The starting design is a 64-residue minibinder against a DUF2493 domain-containing protein from a Pseudonocardiaceae bacterium. All structures and binding outcomes here are computer predictions, not measurements.

Target sequence: MDRPAETGARGRAWTYQLPEQPLPVRFRRVLVTGSREWTDVVVIREALAGEWGDGTAVLVSGACPRGADRIAEQVWTRWGGQLECHPADWHRHGRAAGYRRNAAMVALGADICLAFIRDDSPGASHTAELADAAGIPTAATPLHIGRTRDLSWAGF

Starting binder sequence: MKEVVKKLREKFKGKPVEIQLLPENHMRIIQIKKDPDLQEEIMEELWELFEKGELPGVSWIMLN

Computed backbone of the complex, before any changes:
């Protein structure tokens, strides 16, 4: 699986392991959401390639074991990208777990939300709607969310 | 959670990765240098553990 060309930052090292150091520098955050039935790897790979930049961005995912989340995690992992995964806690929260996880992820903030929605995907639509309401630039596959006009759908 | 971190540390012992347990069921996994093959190995293990129910409510951050 080919990754986009990296520019800049080659050879930069993260600083950590000092007792008073928090997490290192802030990285750009790419939030993904999408249908559990999504299978089109090419669409996801191309969208992610557009957000790869110098390779330091963090993919933020709900860690669903199939569909858009897993595909995105696999692609980003193969490229050596950084990941932040937030699985739902079904044991503790039951049917509400997905909703709670989605709200928590959006509340942490993101620089862009990529939504891979096909047909009726209430969970994926929920995260995308929350991101849009929070002012996060959001690009959605076939279902365009008009409140995000600052984002181009070119190439998704 | 302590047991999952211990298991992960043992499995990846000797590899250039550090696994940290953070408050509130967060785990941080730090590679000093990009190694997509190693990262893939670690993510496969995490995906397997999650699907088996061994990471209940555990969020993780993979940094490199």

The binder's second helix lies against a target helix. Binder Trp47 rests on target Arg70, Glu73 and Gln74, while binder Asp37 and Glu40 form salt bridges with target Arg78, and binder Glu51 with target Arg70. Alongside, the binder's third strand pairs with a target strand through backbone hydrogen bonds, from binder Trp60 to target Cys85 and from binder Met62 to target Leu83.

Every edit is to the binder. Each mutant is built from, and compared with, the reference: the best design so far, initially the starting one.

## Mutant 1: positions 34 and 39

In silico, Lys34 to Leu with Gln39 to Phe should sharply lower affinity for the target. Loop residue Lys34 hydrogen-bonds to the backbone of target Gly55, and helix residue Gln39 to that of target Gly81. Neither hydrophobic replacement can make such a bond. The mutant has no reliable placement on the target, and the edits' effects cannot be separated.

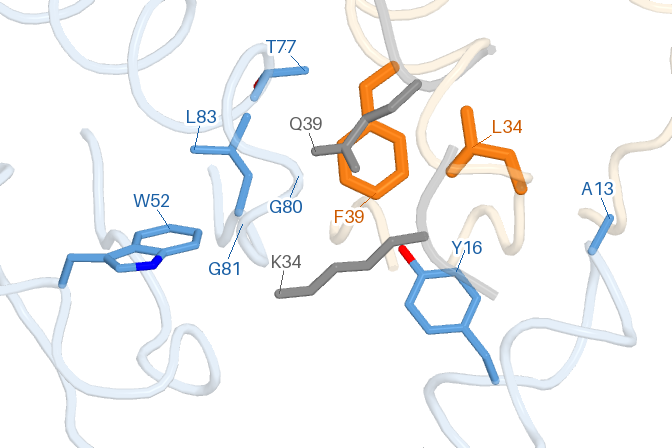
Gln39 to Phe and Lys34 to Leu, with target residues including Thr77, Gly80 and Gly81; old side chains are gray, new ones orange and the target's blue. Here and below, any dashes link polar atoms that lie close in one sampled model; the discussion ignores those that don't recur across predictions.

## Mutant 2: position 36

Binding is evaluated for Pro36 to Ile, which is predicted to hurt it badly. Pro36, early in the second helix, sits against target Gly80. With Ile, no dependable binding arrangement emerges. Proline's compact, rigid ring may shape the start of the helix and fit where a branched side chain cannot.

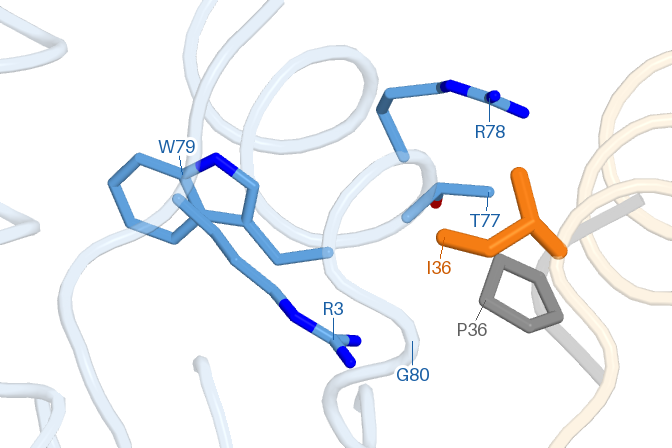
Pro36 to Ile, laid onto the earlier design's pose, with target Thr77, Arg78, Trp79 and Gly80.

## Mutant 3: positions 36 and 59

Computationally, the binder carrying Pro36 to Phe and Ser59 to Thr binds far less favorably than the reference. Ser59, in the third strand, hydrogen-bonds to target His86, and Thr retains a hydroxyl, but the mutant cannot be placed with confidence. Losing Pro36 is again a plausible cause, though Thr59 may contribute.

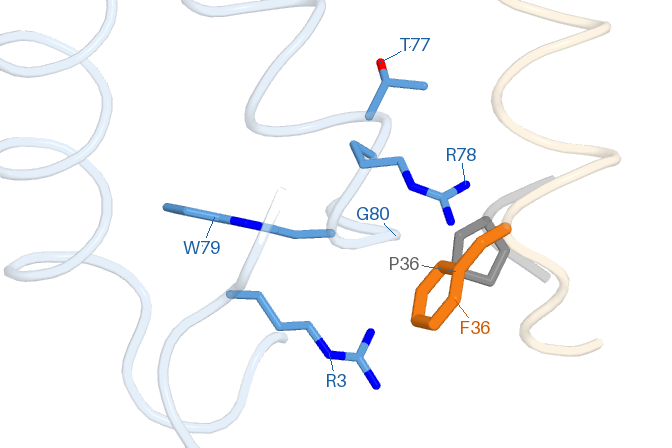
Pro36 to Phe, laid onto the earlier design's pose, with target Thr77, Arg78, Trp79 and Gly80.

## Mutant 4: positions 47 and 63

The thing to know about Trp47 to Asn with Leu63 to Asn is that the pair greatly weakens the predicted interaction. Trp47 covers part of the target helix and hydrogen-bonds to its Glu73, while strand residue Leu63 leans on target Gln82. Asn offers less nonpolar surface at either site, which may be why the mutant's position is left uncertain.

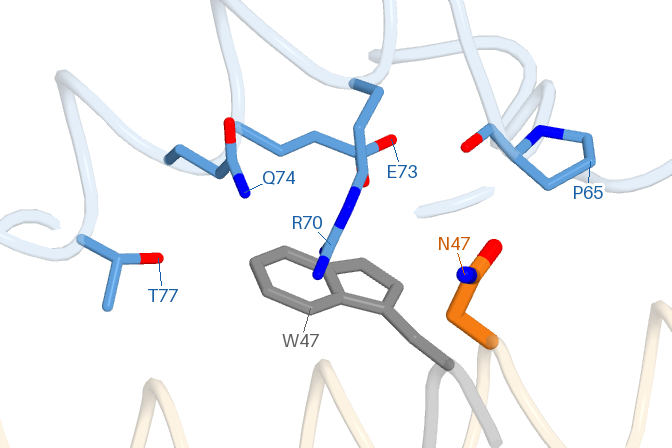
Trp47 to Asn, with target Arg70, Glu73, Gln74 and Thr77.

## Mutant 5: position 61

In silico, Ile61 to Thr should raise affinity. In the third strand, Ile61 lies against target Glu84; Thr only grazes Glu84 and Leu83, and binder Ser59 loses its hydrogen bond to target His86. The contacts do not explain the gain, though a polar side chain may be a better neighbor for a carboxylate. This mutant becomes the reference.

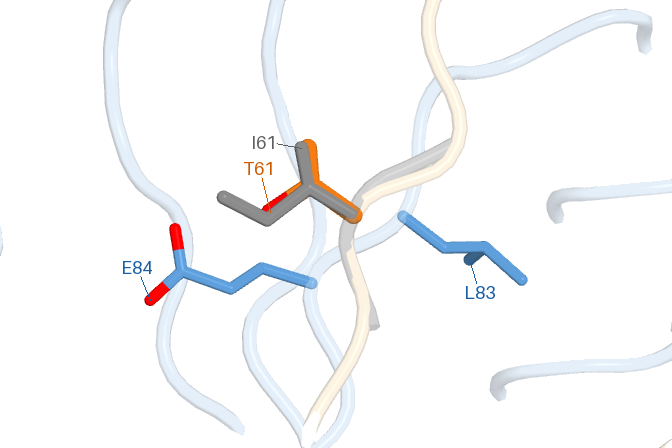
Ile61 to Thr, with target Leu83 and Glu84.

## Mutant 6: positions 60 and 64

Binding is evaluated for Trp60 to Phe with Asn64 to Leu, which together hurt it in the prediction. Phe60 keeps the backbone pairing and contact with target Cys85 but no longer reaches Pro87. At the binder's C-terminus, Leu64 keeps a backbone bond to target Gln82 but gives up Asn's packing there and its hydrogen bond to the Gly80 backbone. Either edit could be responsible.

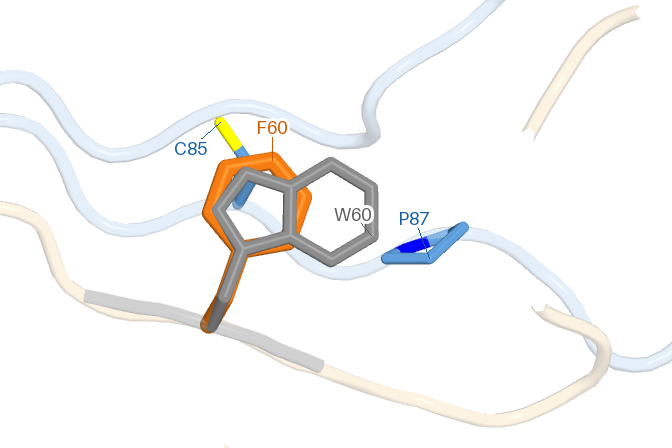
Trp60 to Phe, with target Cys85 and Pro87.

## Mutant 7: positions 33 and 62

Computationally, the binder carrying Lys33 to Glu and Met62 to Leu binds more favorably than the reference. Loop position 33 has no lasting target contact before or after. Leu62, like Met, pairs with and nestles against target Leu83, perhaps benefiting from a less flexible side chain. Binder Lys34, Met43 and Gly57 gain contacts with target Gly80, Glu73 and Asp89, respectively. Neither edit can be credited alone, and both enter the reference.

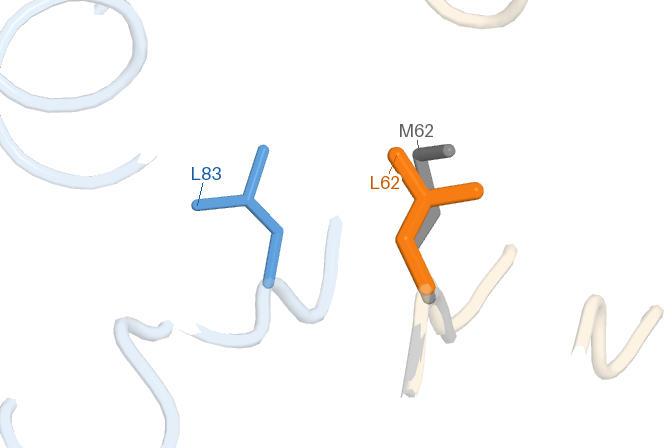
Met62 to Leu, with the old binder laid onto the new pose, beside target Leu83.

## Mutant 8: position 40

The thing to know about Glu40 to Lys is that it weakens the modelled interaction. Helix residue Glu40 lies against target Arg78 in a salt bridge, whereas Lys merely brushes Thr77. Binder Lys34 and Asn64 also lose contacts with target Gly80 and Gly81, respectively. The likely cost is the missing charge partner for Arg78.

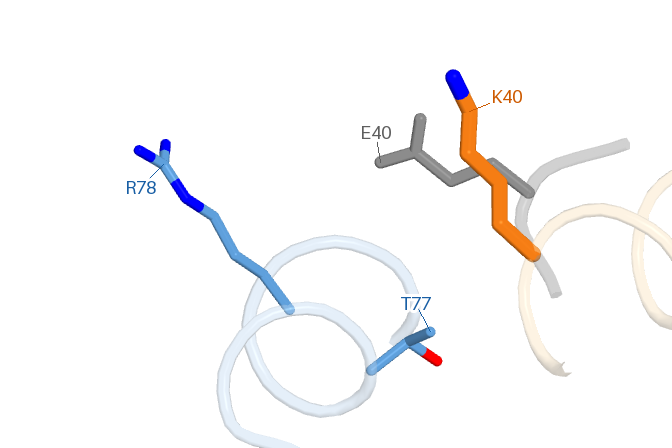
Glu40 to Lys, with target Thr77 and Arg78.

## Mutant 9: positions 50 and 56

In silico, Phe50 to Gly with Pro56 to Glu should raise affinity. Gly50, in the helix, gives up Phe's contact with target Pro87. In the loop, Pro56 only skims target Asp89, but Glu rests on Trp90 and hydrogen-bonds to the His91 backbone, despite the like charge of Asp89 nearby.

The binder also shifts, gaining a hydrogen bond from its Trp47 to target Glu73 and losing one from its Gln39 to target Thr77. The new loop contacts or the reseating could explain the gain. Both edits join the reference.

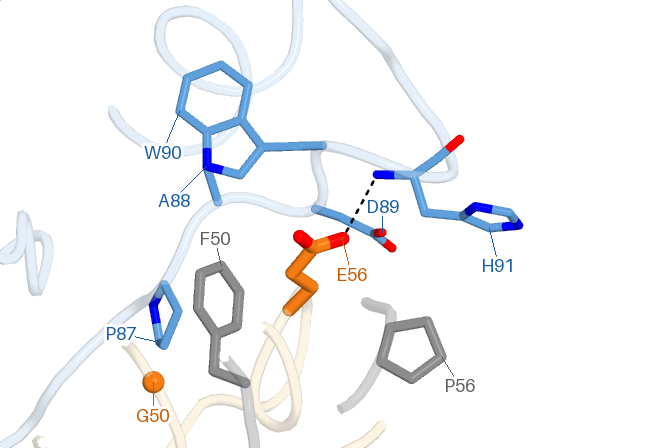
Pro56 to Glu and Phe50 to Gly, with target Pro87, Ala88, Asp89, Trp90 and His91.

## Mutant 10: position 61

Binding is evaluated for Thr61 to His, which is predicted neither to help nor to hurt. His reaches further than Thr, meeting target Val58 and Glu84 and hydrogen-bonding to Gln82. However, binder Leu63 and Asn64 lose contacts with that same Gln82, and binder Glu40 leaves target Thr77. Gains and losses may cancel, and Thr61 stays.

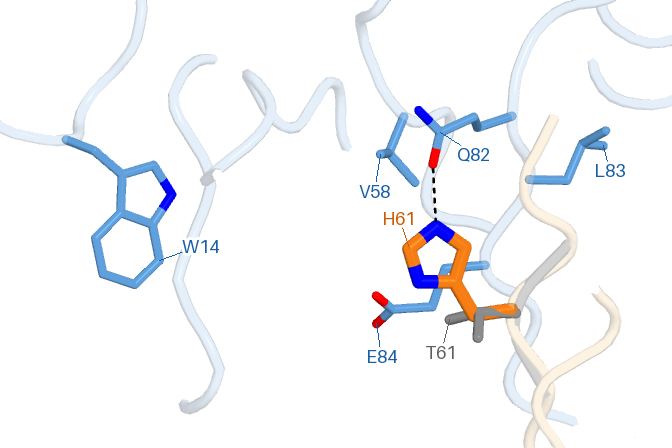
Thr61 to His, with target Val58, Gln82, Leu83 and Glu84.

## Mutant 11: positions 47 and 56

Computationally, the binder carrying Trp47 to Glu and Glu56 to Lys binds less favorably than the reference. Glu47 forms a salt bridge with target Arg70, but binder Glu51 loses its own, and the tryptophan's broad coverage disappears. Lys56 scarcely meets target Asp89 and drops the Trp90 and His91 contacts. The binder shifts as well. Complementary charges apparently do not repay the lost packing and hydrogen bonds.

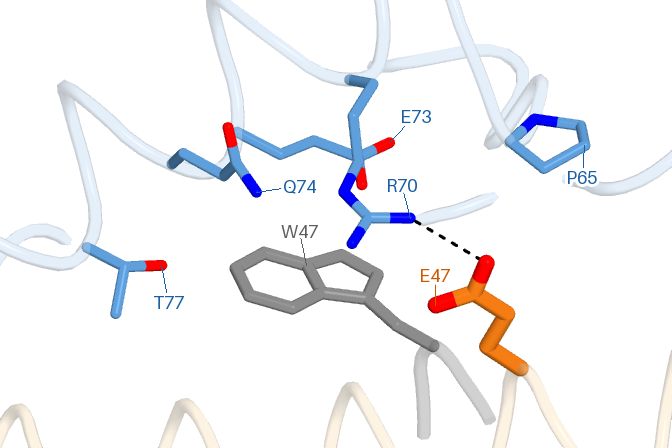
Trp47 to Glu, with target Arg70, Glu73, Gln74 and Thr77.

## Mutant 12: positions 40 and 57

The thing to know about Glu40 to Thr with Gly57 to Tyr is that the pair is expected to weaken the interaction. Short, neutral Thr40 loses the salt bridge to target Arg78 and hardly reaches Thr77. In the loop, Tyr57 loses glycine's backbone bond with target Ala88, although binder Glu56 gains one with target Asp89. The lost salt bridge echoes mutant 8, but Tyr57 may share the cost.

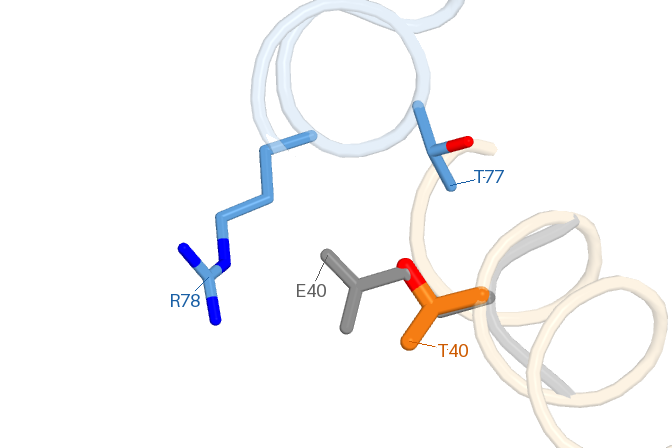
Glu40 to Thr, with target Thr77 and Arg78.

## Mutant 13: positions 39 and 60

In silico, Gln39 to Pro with Trp60 to Tyr should leave affinity about the same. Pro39 gives up the contacts with target Gly80 and Gly81, just grazing Thr77. Tyr60 preserves the pairing with target Cys85 and adds a Pro87 contact that this reference lacks. Either both edits are tolerated or they offset each other; neither is kept.

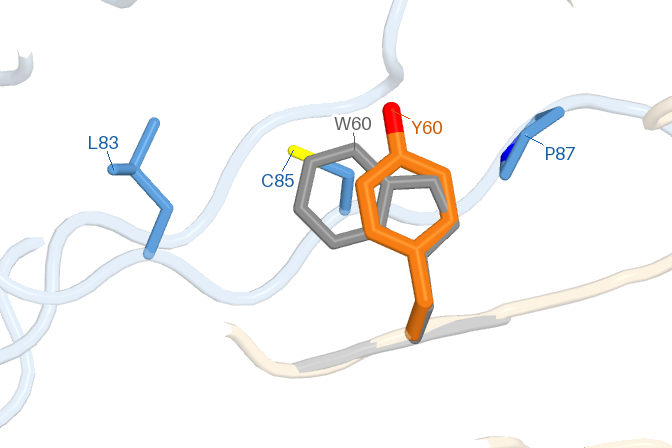
Trp60 to Tyr, with target Leu83, Cys85 and Pro87.

## Mutant 14: position 56

Binding is evaluated for Glu56 to Asp, with little predicted effect. The shorter acid trades the Trp90 packing and His91 hydrogen bond for glancing contacts along target Pro87 to His91, while binder Gly57 gains a backbone bond with target Pro87. Glu56 stays, but its particular contacts seem replaceable, so they may not explain mutant 9.

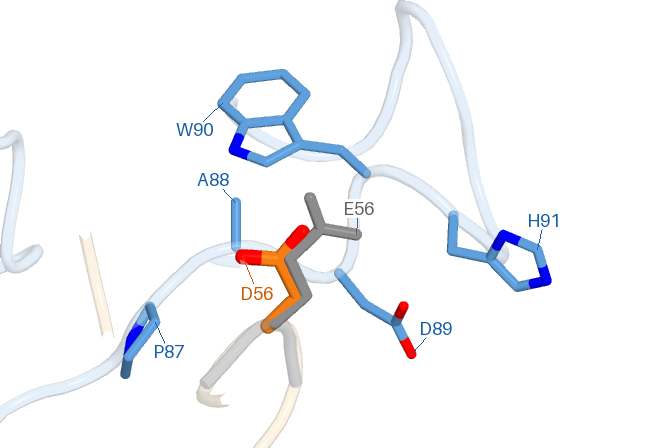
Glu56 to Asp, with target Pro87, Ala88, Asp89, Trp90 and His91.

## Mutant 15: positions 26 and 47

Computationally, the binder carrying His26 to Val and Trp47 to Lys binds much less favorably than the reference. Position 26, in the second strand, makes no persistent target contact either way. Lys47 loses target Glu73 and Gln74 and puts a positive charge against Arg70, whose salt bridge with binder Glu51 breaks. Lost aromatic surface and repulsion make position 47 the likelier cause.

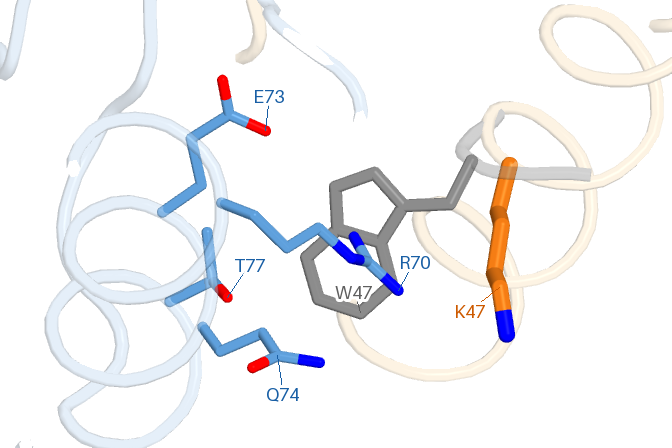
Trp47 to Lys, with target Arg70, Glu73, Gln74 and Thr77.

## Mutant 16: position 61

The thing to know about Thr61 to Ser is that it leaves the predicted interaction essentially alone. Ser settles against target Glu84, and binder Glu40 loses contact with target Thr77. With Thr, His and Ser performing alike, polarity seems to matter more here than size. The reference keeps Thr.

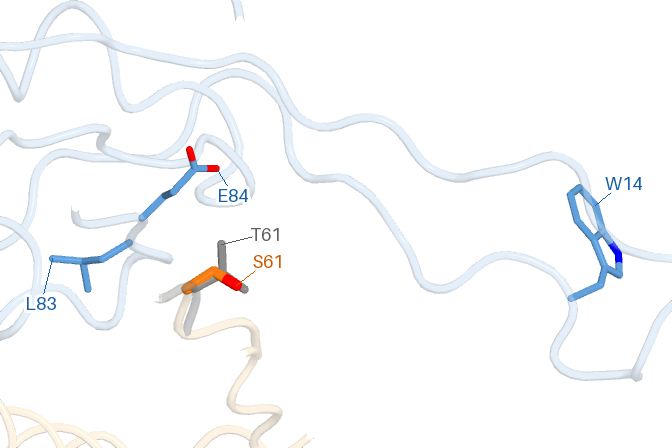
Thr61 to Ser, with target Trp14, Leu83 and Glu84.

## Mutant 17: position 47

In silico, Trp47 to Asn should lower affinity steeply. Of the tryptophan's contacts with target Arg70, Glu73 and Gln74, only a faint touch on Arg70 survives. Binder Glu51 loses its salt bridge to target Arg70, and binder Gly57 its bond to target Ala88, despite new hydrogen bonds from binder Lys34. Made alone, this edit suggests that the large indole ring anchors the helix and supports neighboring contacts.

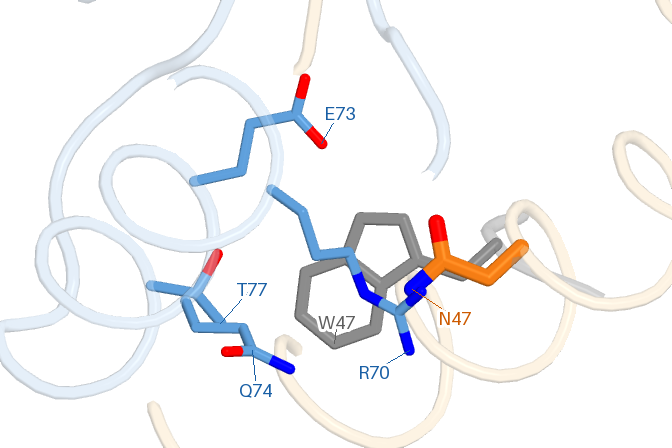
Trp47 to Asn, with target Arg70, Glu73, Gln74 and Thr77.

## Mutant 18: positions 26 and 63

Binding is evaluated for His26 to Val with Leu63 to Gln, a pair predicted to make little difference. Val26 again has no stable target contact. Gln63 touches target Gln82 more lightly than Leu does, while binder Gly57 and Ser59 gain hydrogen bonds to target Pro87 and His86, respectively. Neither edit is kept. Their apparent tolerance further implicates the loss of Trp47 in mutants 4 and 15.

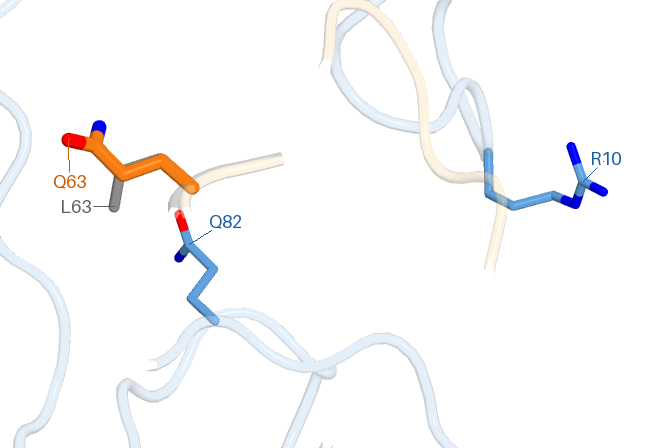
Leu63 to Gln, with target Arg10 and Gln82.

## What the target wants

The best design overall is mutant 9, carrying Lys33 to Glu, Phe50 to Gly, Pro56 to Glu, Ile61 to Thr and Met62 to Leu. It is predicted to bind far better than the start, with a confidently modelled interface.

Final binder sequence: MKEVVKKLREKFKGKPVEIQLLPENHMRIIQIEKDPDLQEEIMEELWELGEKGELEGVSWTLLN

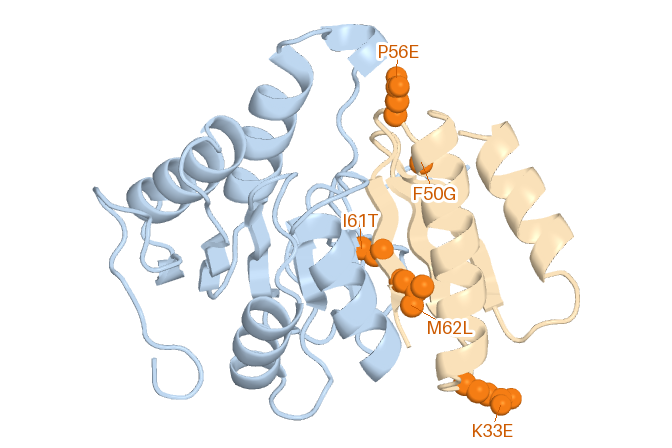
The whole final complex, with the target pale blue, the binder pale orange and side chains that differ from the start as orange spheres.

Along the binder's helix, the predictions favor Trp47 spread over target Arg70, Glu73 and Gln74, and Glu40 opposite target Arg78. The acid at binder position 51 also pairs with target Arg70, though it is never edited.

Along the strand, they favor backbone pairing from binder positions 60 and 62 to target Cys85 and Leu83. Trp or apparently Tyr suits position 60, Leu suits 62, and a polar residue suits 61, beside target Glu84. In the preceding loop, Glu and Asp serve comparably at binder position 56, near target Trp90 and His91, with Gly at helix position 50.

The predictions argue against small or charged replacements for binder Trp47, removing the acid at 40, and bulky hydrophobic residues in place of Pro36. More tentatively, since their replacements come only in paired edits, they favor keeping binder Gly57 and Asn64, which hydrogen-bond to the target's backbone.